User: The target is guanylate kinase/L-type calcium channel beta subunit domain-containing protein from Oscillospiraceae, possibly just one domain: MKNIYLLAGPSGSGKSSVAHELTKRYGLKEVWSYTERPPRYDGEPGHIFVTPEQFDAAGKMCAFTLYDGYRYGVPESAIEENDIYVIDPAGIRYMWERYSGSKEVVVIAIYAPQEERAERMLERGDTPEAVKERLHFDVKEFENLHIMADAWFSNRNLEETVKAVYAYMMVKERWL

The starting antibody Fv, numbered sequentially along each chain, is: VH: DVQLQESGPSLVKPSQTLSLTCSVTGDTYAFYVYSWIRKFPGNRLEYMGYVDFDGTTYYNPSLKSRISITRDTSKNQYYLDLNSVTTEDTATYYCANNNFQYWGQGTLVTVSA VL: DIVLTQSPATLSVTPGNSVSLSCRASQSVEVYFHWYQQKSHESPRLLIKFASNRVSGIPSRFSGSGSGTDFTLSINSVETEDFGMYFCQQLSVNSTTFGGGTKLEIK

Co-folded model of the target and the binder:
């Protein structure tokens, strides 16, 4: 794709489920962060495990954090090679400042009403106290997402939302 | 291609209510927020407030006692009511979407006796 | 309210030359900051979102920089279609505010 699509949304919005269905149903490629943390077992998913030397050689980072003494990052080449990236608002701002590659950056917000988000978190096994704490944190973290988004979708039905998001992408890619 | 268009009277008398409609067409995707903005003579822009798709509103505190923003989702229309107008409310009024990418053409409202 | 001060108020330029427009916020707005162009009898046109992100379809001669309180819109090699008003906007709070504008005119 000629664009990179940043999927963002508060906890329980279903943004990760939408990203998963886009990869599964339409063959889109998701960005995974590089890390110099050793894998805990062979084939550990969720990251691209590299040596410190490989991390240094990967070039400009468009996302970066330190955790437990290890670097985590997304090199510009990973943005060029992939289609979607699940990200938070702080990561969007960081990427806007750092990314200068060939793709247009398109921000897609995935929302659901707070009550529905709370129900989804409880159903996946989160405690009521953890849900309350996360919802409280998300208010400030995502308060500006609506002005950052190029498009937004209310995720009340996963299949319908995935189809609508992909249709939007086809328009942005000028395939329709 | 989303299009926004303001409509309403071009002349309102002092102390009356100014009422405008924003009509939205070509909206393929739900926009979270629709906003009203006005531009005074002399090119000063003022944000007036918003309504979201759930009907939640925010109003500029300077207008809070006089402003009402409402919606009719079946018509995809968004309404501005500004009560008790004075000549200082003479301005070009715009509606815009959530990220201010789409604006209407604007409508000039003159408040005059 | 967060006050945005644009300078200069008027900028006269010969086409082909480059210019920079300044906007200063009374307190930090981080990168929640937009630039607009408005020509006579037209609505505002969003040029730059979030300080430095050029909107799709905006010519590459437009660029934005800055964060916090000091922001700059740069126009490299001004073209005749670029003349008009330019406004800045902060969006760090619900009560978004606009600058007073800079008029870009032919010298």
């Amino acid at each position: 794709m000629k664009n990179i699509y940043l999927l963002a949304g508060p906890s329980g919005s279903g943004k990760s489920s939408v990203a998963h269905e886009l990869t599964k149903r339409y063959g889109l490629k998701e960005v995974w962060s590089y890390t110099e943390r050793p894998p805990r077992y062979d084939g550990e998913p969720g990251h691209i495990f590299v040596t410190p030397e490989q991390f240094d050689a990967a070039g400009k980072m468009c996302a970066f954090t330190l955790y437990d003494g290890y670097r985590y990052g997304v090199p510009e080449s990973a943005i060029e090679e992939n289609d979607i990236y699940v990200i938070d608002p702080a990561g969007i701002r960081y990427m806007w400042e750092r990314y200068s590659g060939s793709k247009e950056v398109v921000v897609i917000a995935i929302y659901a009403p707070q009550e529905e988000r709370a129900e989804r978190m409880l159903e996946r096994g989160d405690t009521p106290e953890a849900v309350k704490e996360r919802l409280h944190f998300d208010v400030k973290e995502f308060e500006n997402l609506h002005i950052m988004a190029d498009a937004w979708f209310s995720n009340r039905n996963l299949e319908e939302t995935v189809k609508a998001v992909y249709a939007y992408m086809m328009v942005k890619e000028r395939w329709l | 291609d989303v299009q926004l268009q303001e409509s309403g009277p071009s002349l309102v008398k002092p102390s009356q209510t100014l009422s405008l409609t924003c009509s939205v067409t070509g909206d393929t995707y739900a926009f979270y927020v629709y906003s009203w903005i006005r531009k005074f003579p002399g090119n000063r822009l003022e944000y007036m407030g918003y309504v979201d798709f759930d009907g939640t509103t925010y109003y500029n505190p300077s207008l809070k006692s006089r402003i009402s923003i409402t919606r009719d989702t079946s018509k995809n229309q968004y309404y501005l009511d500004l009560n008790s107008v004075t000549t200082e409310d003479t301005a070009t009024y715009y509606c815009a979407n959530n990220n201010f990418q789409y604006w209407g053409q604007g409508t000039l409202v003159t408040v005059s006796a | 309210d967060i006050v945005l001060t644009q300078s200069p108020a008027t900028l006269s330029v010969t086409p082909g030359n480059s210019v920079s427009l300044s906007c200063r916020a009374s307190q930090s707005v981080e990168v929640y900051f937009h630039w607009y162009q408005q020509k006579s009898h037209e609505s505002p046109r969003l040029l730059i979102k979030f300080a430095s992100n050029r909107v799709s379809g905006i010519p590459s001669r437009f660029s934005g920089s800055g964060s916090g309180t000091d922001f700059t819109l740069s126009i490299n090699s001004v073209e005749t279609e670029d003349f008009g008003m330019y406004f800045c906007q902060q969006l760090s709070v619900n009560s978004t505010t606009f600058g007073g504008g800079t008029k870009l005119e032919i010298k």

All structures and binding outcomes here are computed predictions, not measurements.

Light-chain L91 rests against target I147. I only have budget for mutants that improve binding. Does L91→W qualify?

Model: It doesn't; predicted binding is flat, so the swap is dropped. Tryptophan meets the same I147, and its extra bulk seems to add little.

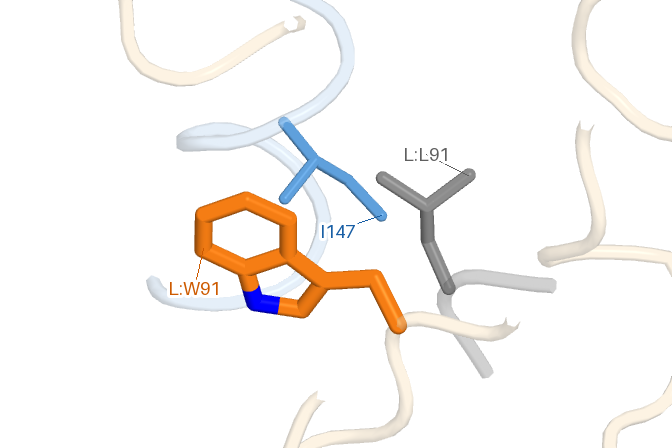
Light-chain L91→W beside target I147, with the old side chain gray, the new one orange and target residues blue. The close-ups each come from a single predicted structure, whose polar contacts are dashed; some don't hold up in repeat predictions, and the text doesn't count them.

User: Light-chain S56 grazes target E104. Would S56→K be a step backward?

Model: No, the prediction is more like standing still, and serine stays. Lysine forms a salt bridge with E104 but also approaches target R174, whose like charge may cancel the benefit.

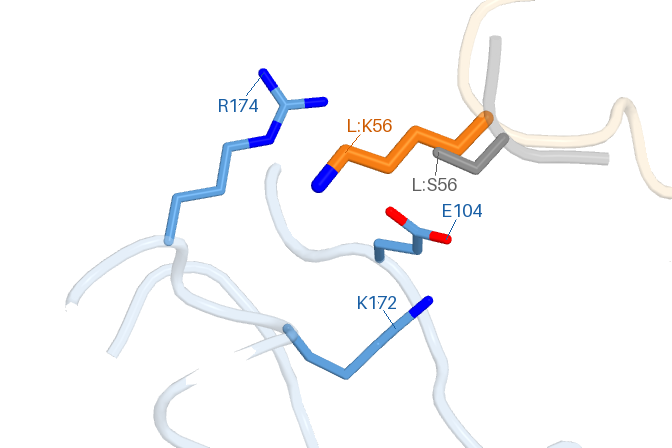
Light-chain S56→K with target E104, K172 and R174.

User: Heavy-chain D52, in CDR-H2, has no consistent target contact. Is the D52→F mutant going to bind worse?

Model: Yes, it is predicted to bind worse. The ring reaches target H146 and W152, so the contacts alone don't explain the loss.

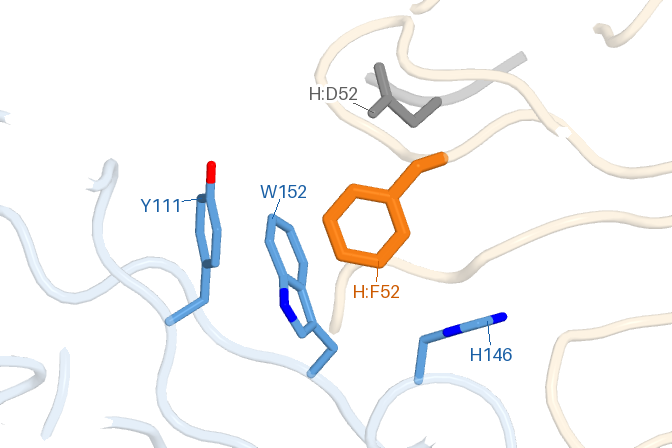
Heavy-chain D52→F with target Y111, H146 and W152.

User: Light-chain Y32 hydrogen-bonds to target R93 and lies against R93 and N144. Following Y32→P, how does the binder compare with the running best?

Model: It is predicted to bind far worse, with no reliable placement on the target. Proline removes the ring and hydroxyl, and may also distort CDR-L1.

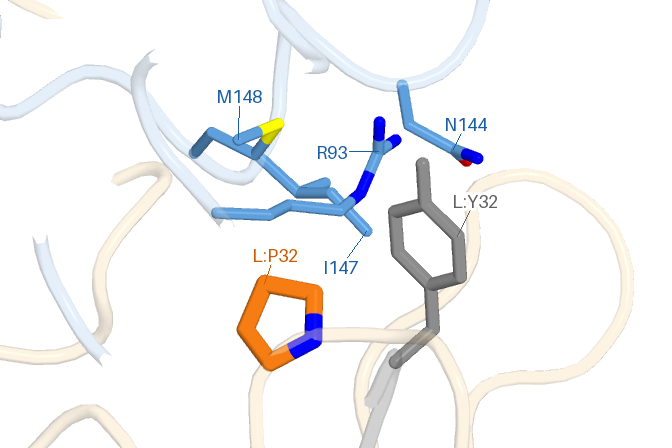
Light-chain Y32→P with target R93, N144, I147 and M148.

User: Heavy-chain V33, in CDR-H1, touches target H146. In which direction does V33→L push binding?

Model: Nowhere; modelled binding stays put, as does the running best. Leucine touches target W152 instead. Heavy-chain F31 gains a backbone hydrogen bond with W152 while heavy-chain N98 loses one to the H146 backbone, plausibly an even trade.

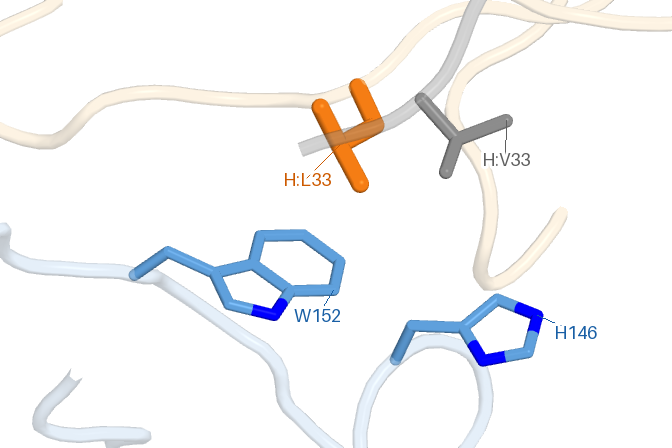
Heavy-chain V33→L with target H146 and W152.

User: Neither heavy-chain F31 nor D52 holds a steady target contact. Is binding lower or higher after F31→E together with D52→N?

Model: Higher, by prediction, making this the running best. Heavy-chain E31 lies against target Y111 and W152, hydrogen-bonding to Y111 and pairing backbones with W152, while heavy-chain N52 has no settled partner. Nearby CDR-H1 residues gain contact with target V171. A better-seated loop may be the reason, but neither swap can be credited alone.

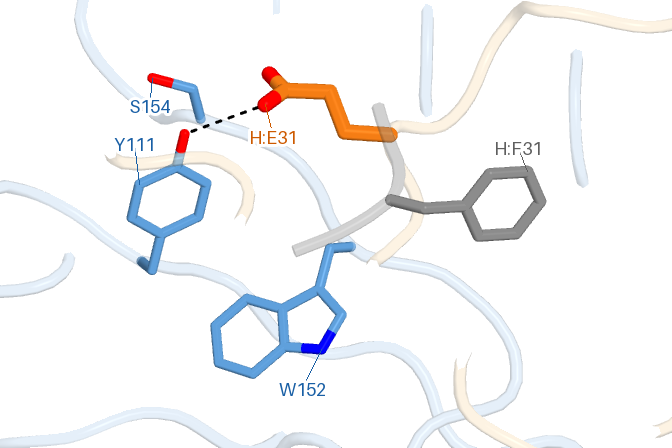
Heavy-chain F31→E with target Y111, W152 and S154.

User: Heavy-chain Y29 now sits against target A167, Y168 and V171. Does Y29→E earn a place in my budget?

Model: It doesn't; predicted binding goes down. Glutamate only brushes target W152. The abandoned helical patch is largely hydrophobic and probably suits a ring better than a charge.

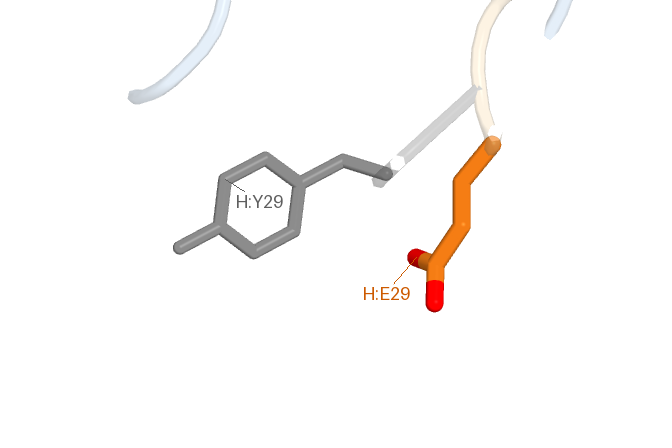
Heavy-chain Y29→E, with the old binder laid onto the new pose and no target residue near enough to draw.

User: Next to that tyrosine, heavy-chain A30 nestles against target A151, F153 and Y168. Would heavy-chain Y29→H plus A30→G be a step backward?

Model: Yes, computed binding worsens. Histidine touches target F153 and Y168 but misses A167 and V171, and glycine merely skims W152 and F153. Reduced hydrophobic packing is a likely cause, though either swap could be responsible.

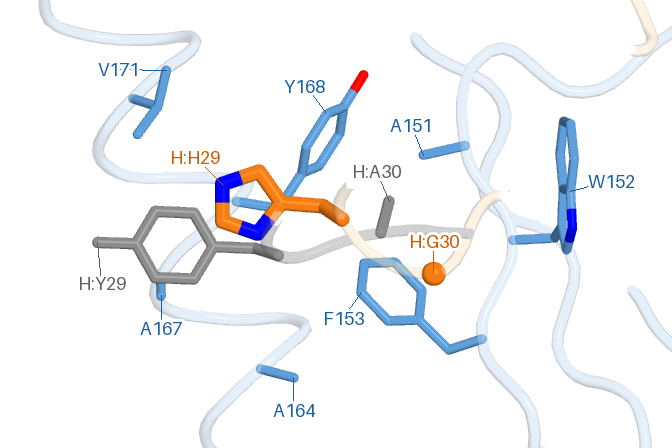
Heavy-chain Y29→H and A30→G with target residues including A151, F153, A167, Y168 and V171.

User: In the running best, heavy-chain V33 only just reaches target H146. Is the V33→K mutant going to bind worse?

Model: No, it is predicted to bind better and becomes the running best. Lysine has no steady contact itself, but heavy-chain Y32 gains packing against target W152 and a hydrogen bond to the H146 backbone, while heavy-chain N98 bonds to the backbone of target D150. The benefit looks indirect.

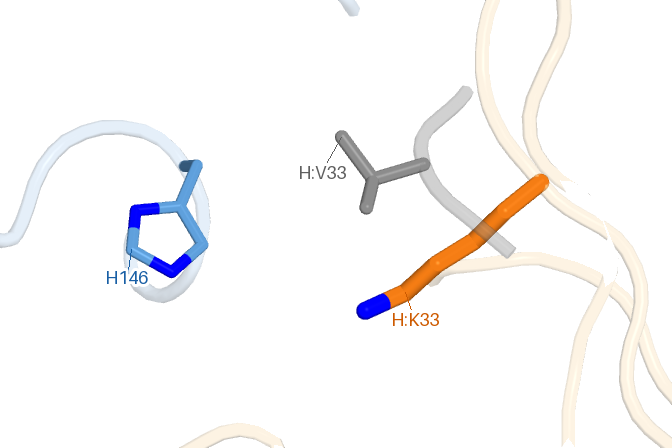
Heavy-chain V33→K with target H146.

User: Heavy-chain N98 makes that bond to target D150 from CDR-H3. Following N98→Y, how does the binder compare with the running best?

Model: Its predicted binding is far worse, and no trustworthy bound arrangement emerges. Tyrosine is probably too large to replace a small amide so close to the target's backbone.

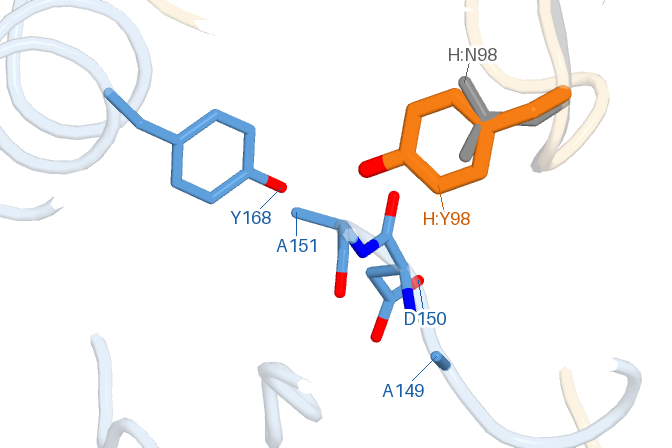
Heavy-chain N98→Y laid onto the earlier design's pose, with target A149, D150, A151 and Y168.

User: Heavy-chain Y32 leans on target W152 and hydrogen-bonds to the H146 backbone. In which direction does Y32→G push binding?

Model: Sharply downward, in the prediction. Glycine makes no lasting contact, the binder shifts, and heavy-chain N98 loses its bond to target D150. The ring may brace the surrounding loops.

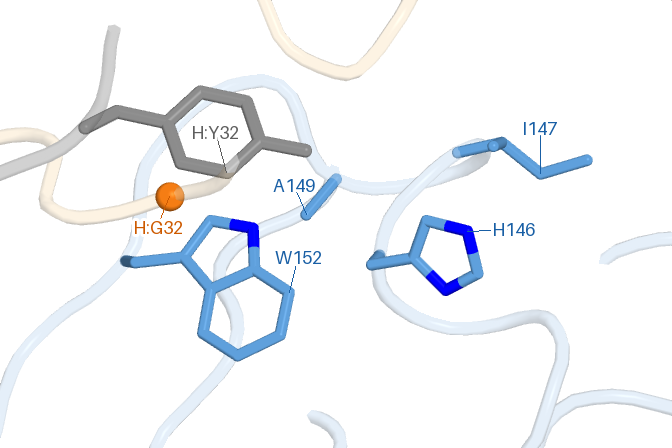
Heavy-chain Y32→G with target H146, I147, A149 and W152.

User: Take the same tyrosine, beside target H146 and W152. Is binding lower or higher after heavy-chain Y32→W?

Model: Much lower, as modelled. Tryptophan lies against target D150 instead, and the hydrogen bond from heavy-chain N98 moves to the backbone of target A149. Since glycine also fares badly, the site seems to need tyrosine's particular fit.

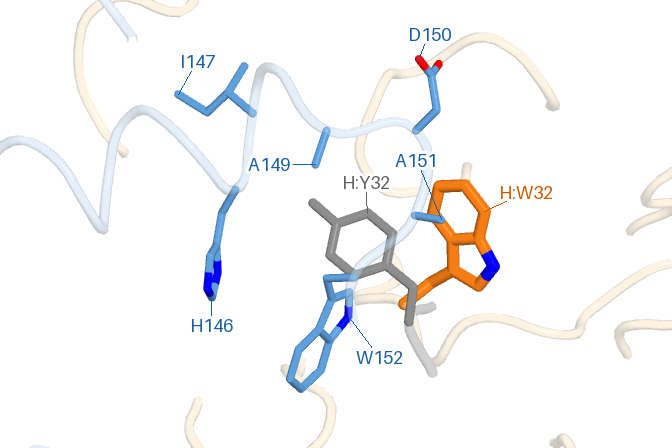
Heavy-chain Y32→W with target residues including H146, A149, D150 and W152.

User: Light-chain V31 contacts target W96. Does V31→P qualify as an improvement worth paying for?

Model: It doesn't; binding is expected to go down. Proline keeps W96 and adds target R93, so the contacts don't account for the drop. Its rigid backbone might suit CDR-L1 poorly.

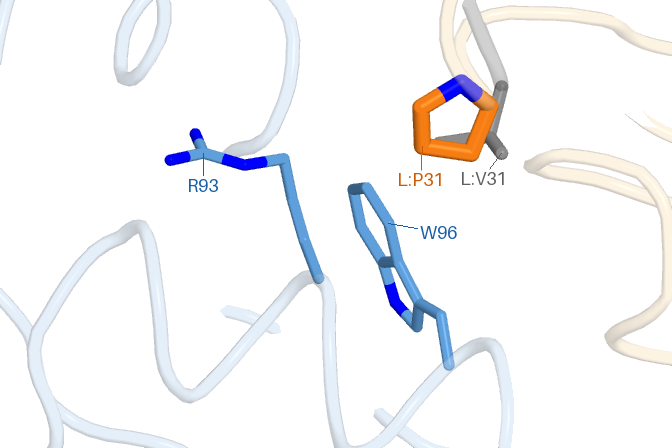
Light-chain V31→P with target R93 and W96.

User: Light-chain Y32 now covers target N144, I147 and M148. Would Y32→E be a step backward?

Model: Yes, predicted binding worsens greatly. Glutamate finds no stable partner, the binder moves, and heavy-chain hydrogen bonds to target H146 and K172 disappear. Together with the proline mutant, this suggests that the ring helps anchor the binder on a partly hydrophobic surface.

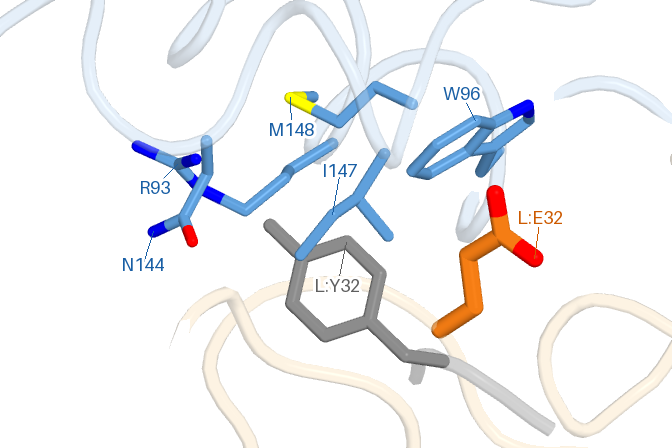
Light-chain Y32→E with target R93, W96, N144, I147 and M148.

User: Heavy-chain F100, in CDR-H3, has no regular contact with the target. Is the F100→R mutant going to bind worse?

Model: No, better by prediction, so it becomes the running best. Arginine has no steady contact either. Heavy-chain Y29 regains target Y168 and heavy-chain E31 bonds to target Y111, while heavy-chain Y32 loses its links to target H146 and W152. The swap presumably acts through loop positioning, and that tyrosine's hydrogen bond appears dispensable.

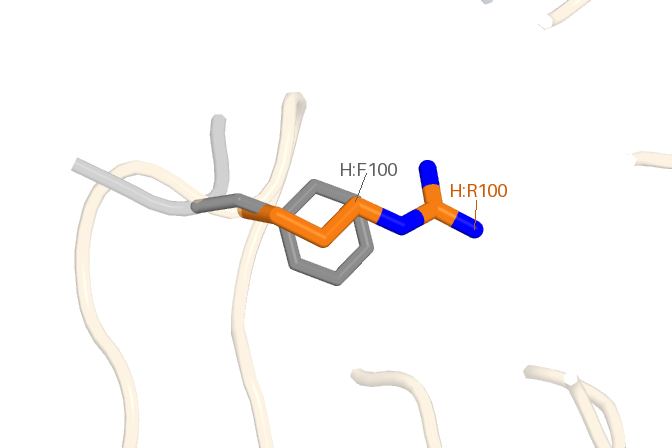
Heavy-chain F100→R, with no target residue near enough to draw.

User: Light-chain R54, in CDR-L2, lightly touches target E104. Following R54→F, how does the binder compare with the running best?

Model: It is predicted to bind comparably, so arginine stays. Phenylalanine lies along target S102, K103 and E104, but light-chain N53 trades its hydrogen bond from target K103 to W96, and heavy-chain E31 from target Y111 to S154. Gains and losses may balance.

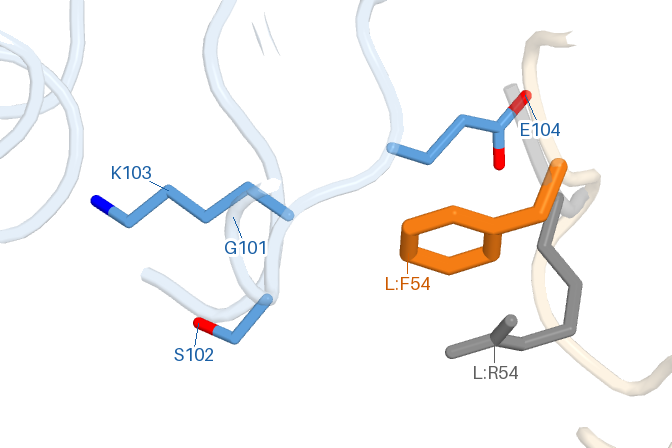
Light-chain R54→F with target G101, S102, K103 and E104.

User: Which design comes out best overall, and what does this target want?

Model: The best carries heavy-chain F31→E, V33→K, D52→N and F100→R, and is predicted to bind far better than the start, with a confidently modelled interface: VH: DVQLQESGPSLVKPSQTLSLTCSVTGDTYAEYKYSWIRKFPGNRLEYMGYVNFDGTTYYNPSLKSRISITRDTSKNQYYLDLNSVTTEDTATYYCANNNRQYWGQGTLVTVSA VL: DIVLTQSPATLSVTPGNSVSLSCRASQSVEVYFHWYQQKSHESPRLLIKFASNRVSGIPSRFSGSGSGTDFTLSINSVETEDFGMYFCQQLSVNSTTFGGGTKLEIK

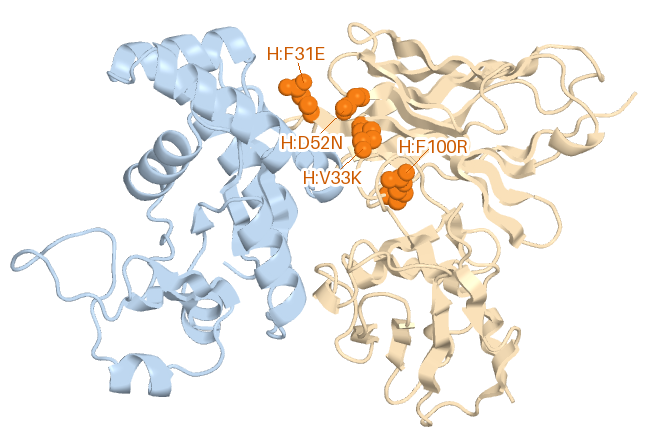
The whole final complex, with the target pale blue, the binder pale orange and side chains that differ from the start as orange spheres.

The predictions favor a binder that hydrogen-bonds to the target's backbone between H146 and W152 and covers the hydrophobic patches nearby.

In CDR-H1, they favor tyrosine at heavy-chain 29 against target A167, Y168 and V171, with heavy-chain A30 against target F153. Heavy-chain E31 bonds to target Y111 and W152. Heavy-chain 32 prefers tyrosine, which ends up against target A151, and heavy-chain K33 ultimately bonds to the backbone of target H146. In CDR-H3, the small amides of heavy-chain N98 and N99 engage target A149 and D150, while heavy-chain R100 seems to help indirectly.

The light-chain contribution is aromatic and polar. Light-chain Y32 covers target I147, and light-chain F50 covers target W96 and M148. Salt bridges join light-chain K49 to target E104 and D150, and light-chain E30 to target R93, though of these light-chain residues only Y32 is tested by a swap.

The predictions argue against acids at heavy-chain 29 or light-chain 32, proline at light-chain 31 or 32, glycine or tryptophan at heavy-chain 32, and aromatic bulk at heavy-chain 52 or 98. Extra contacts alone are a poor guide: predicted gains here can come from residues that make no steady contact themselves.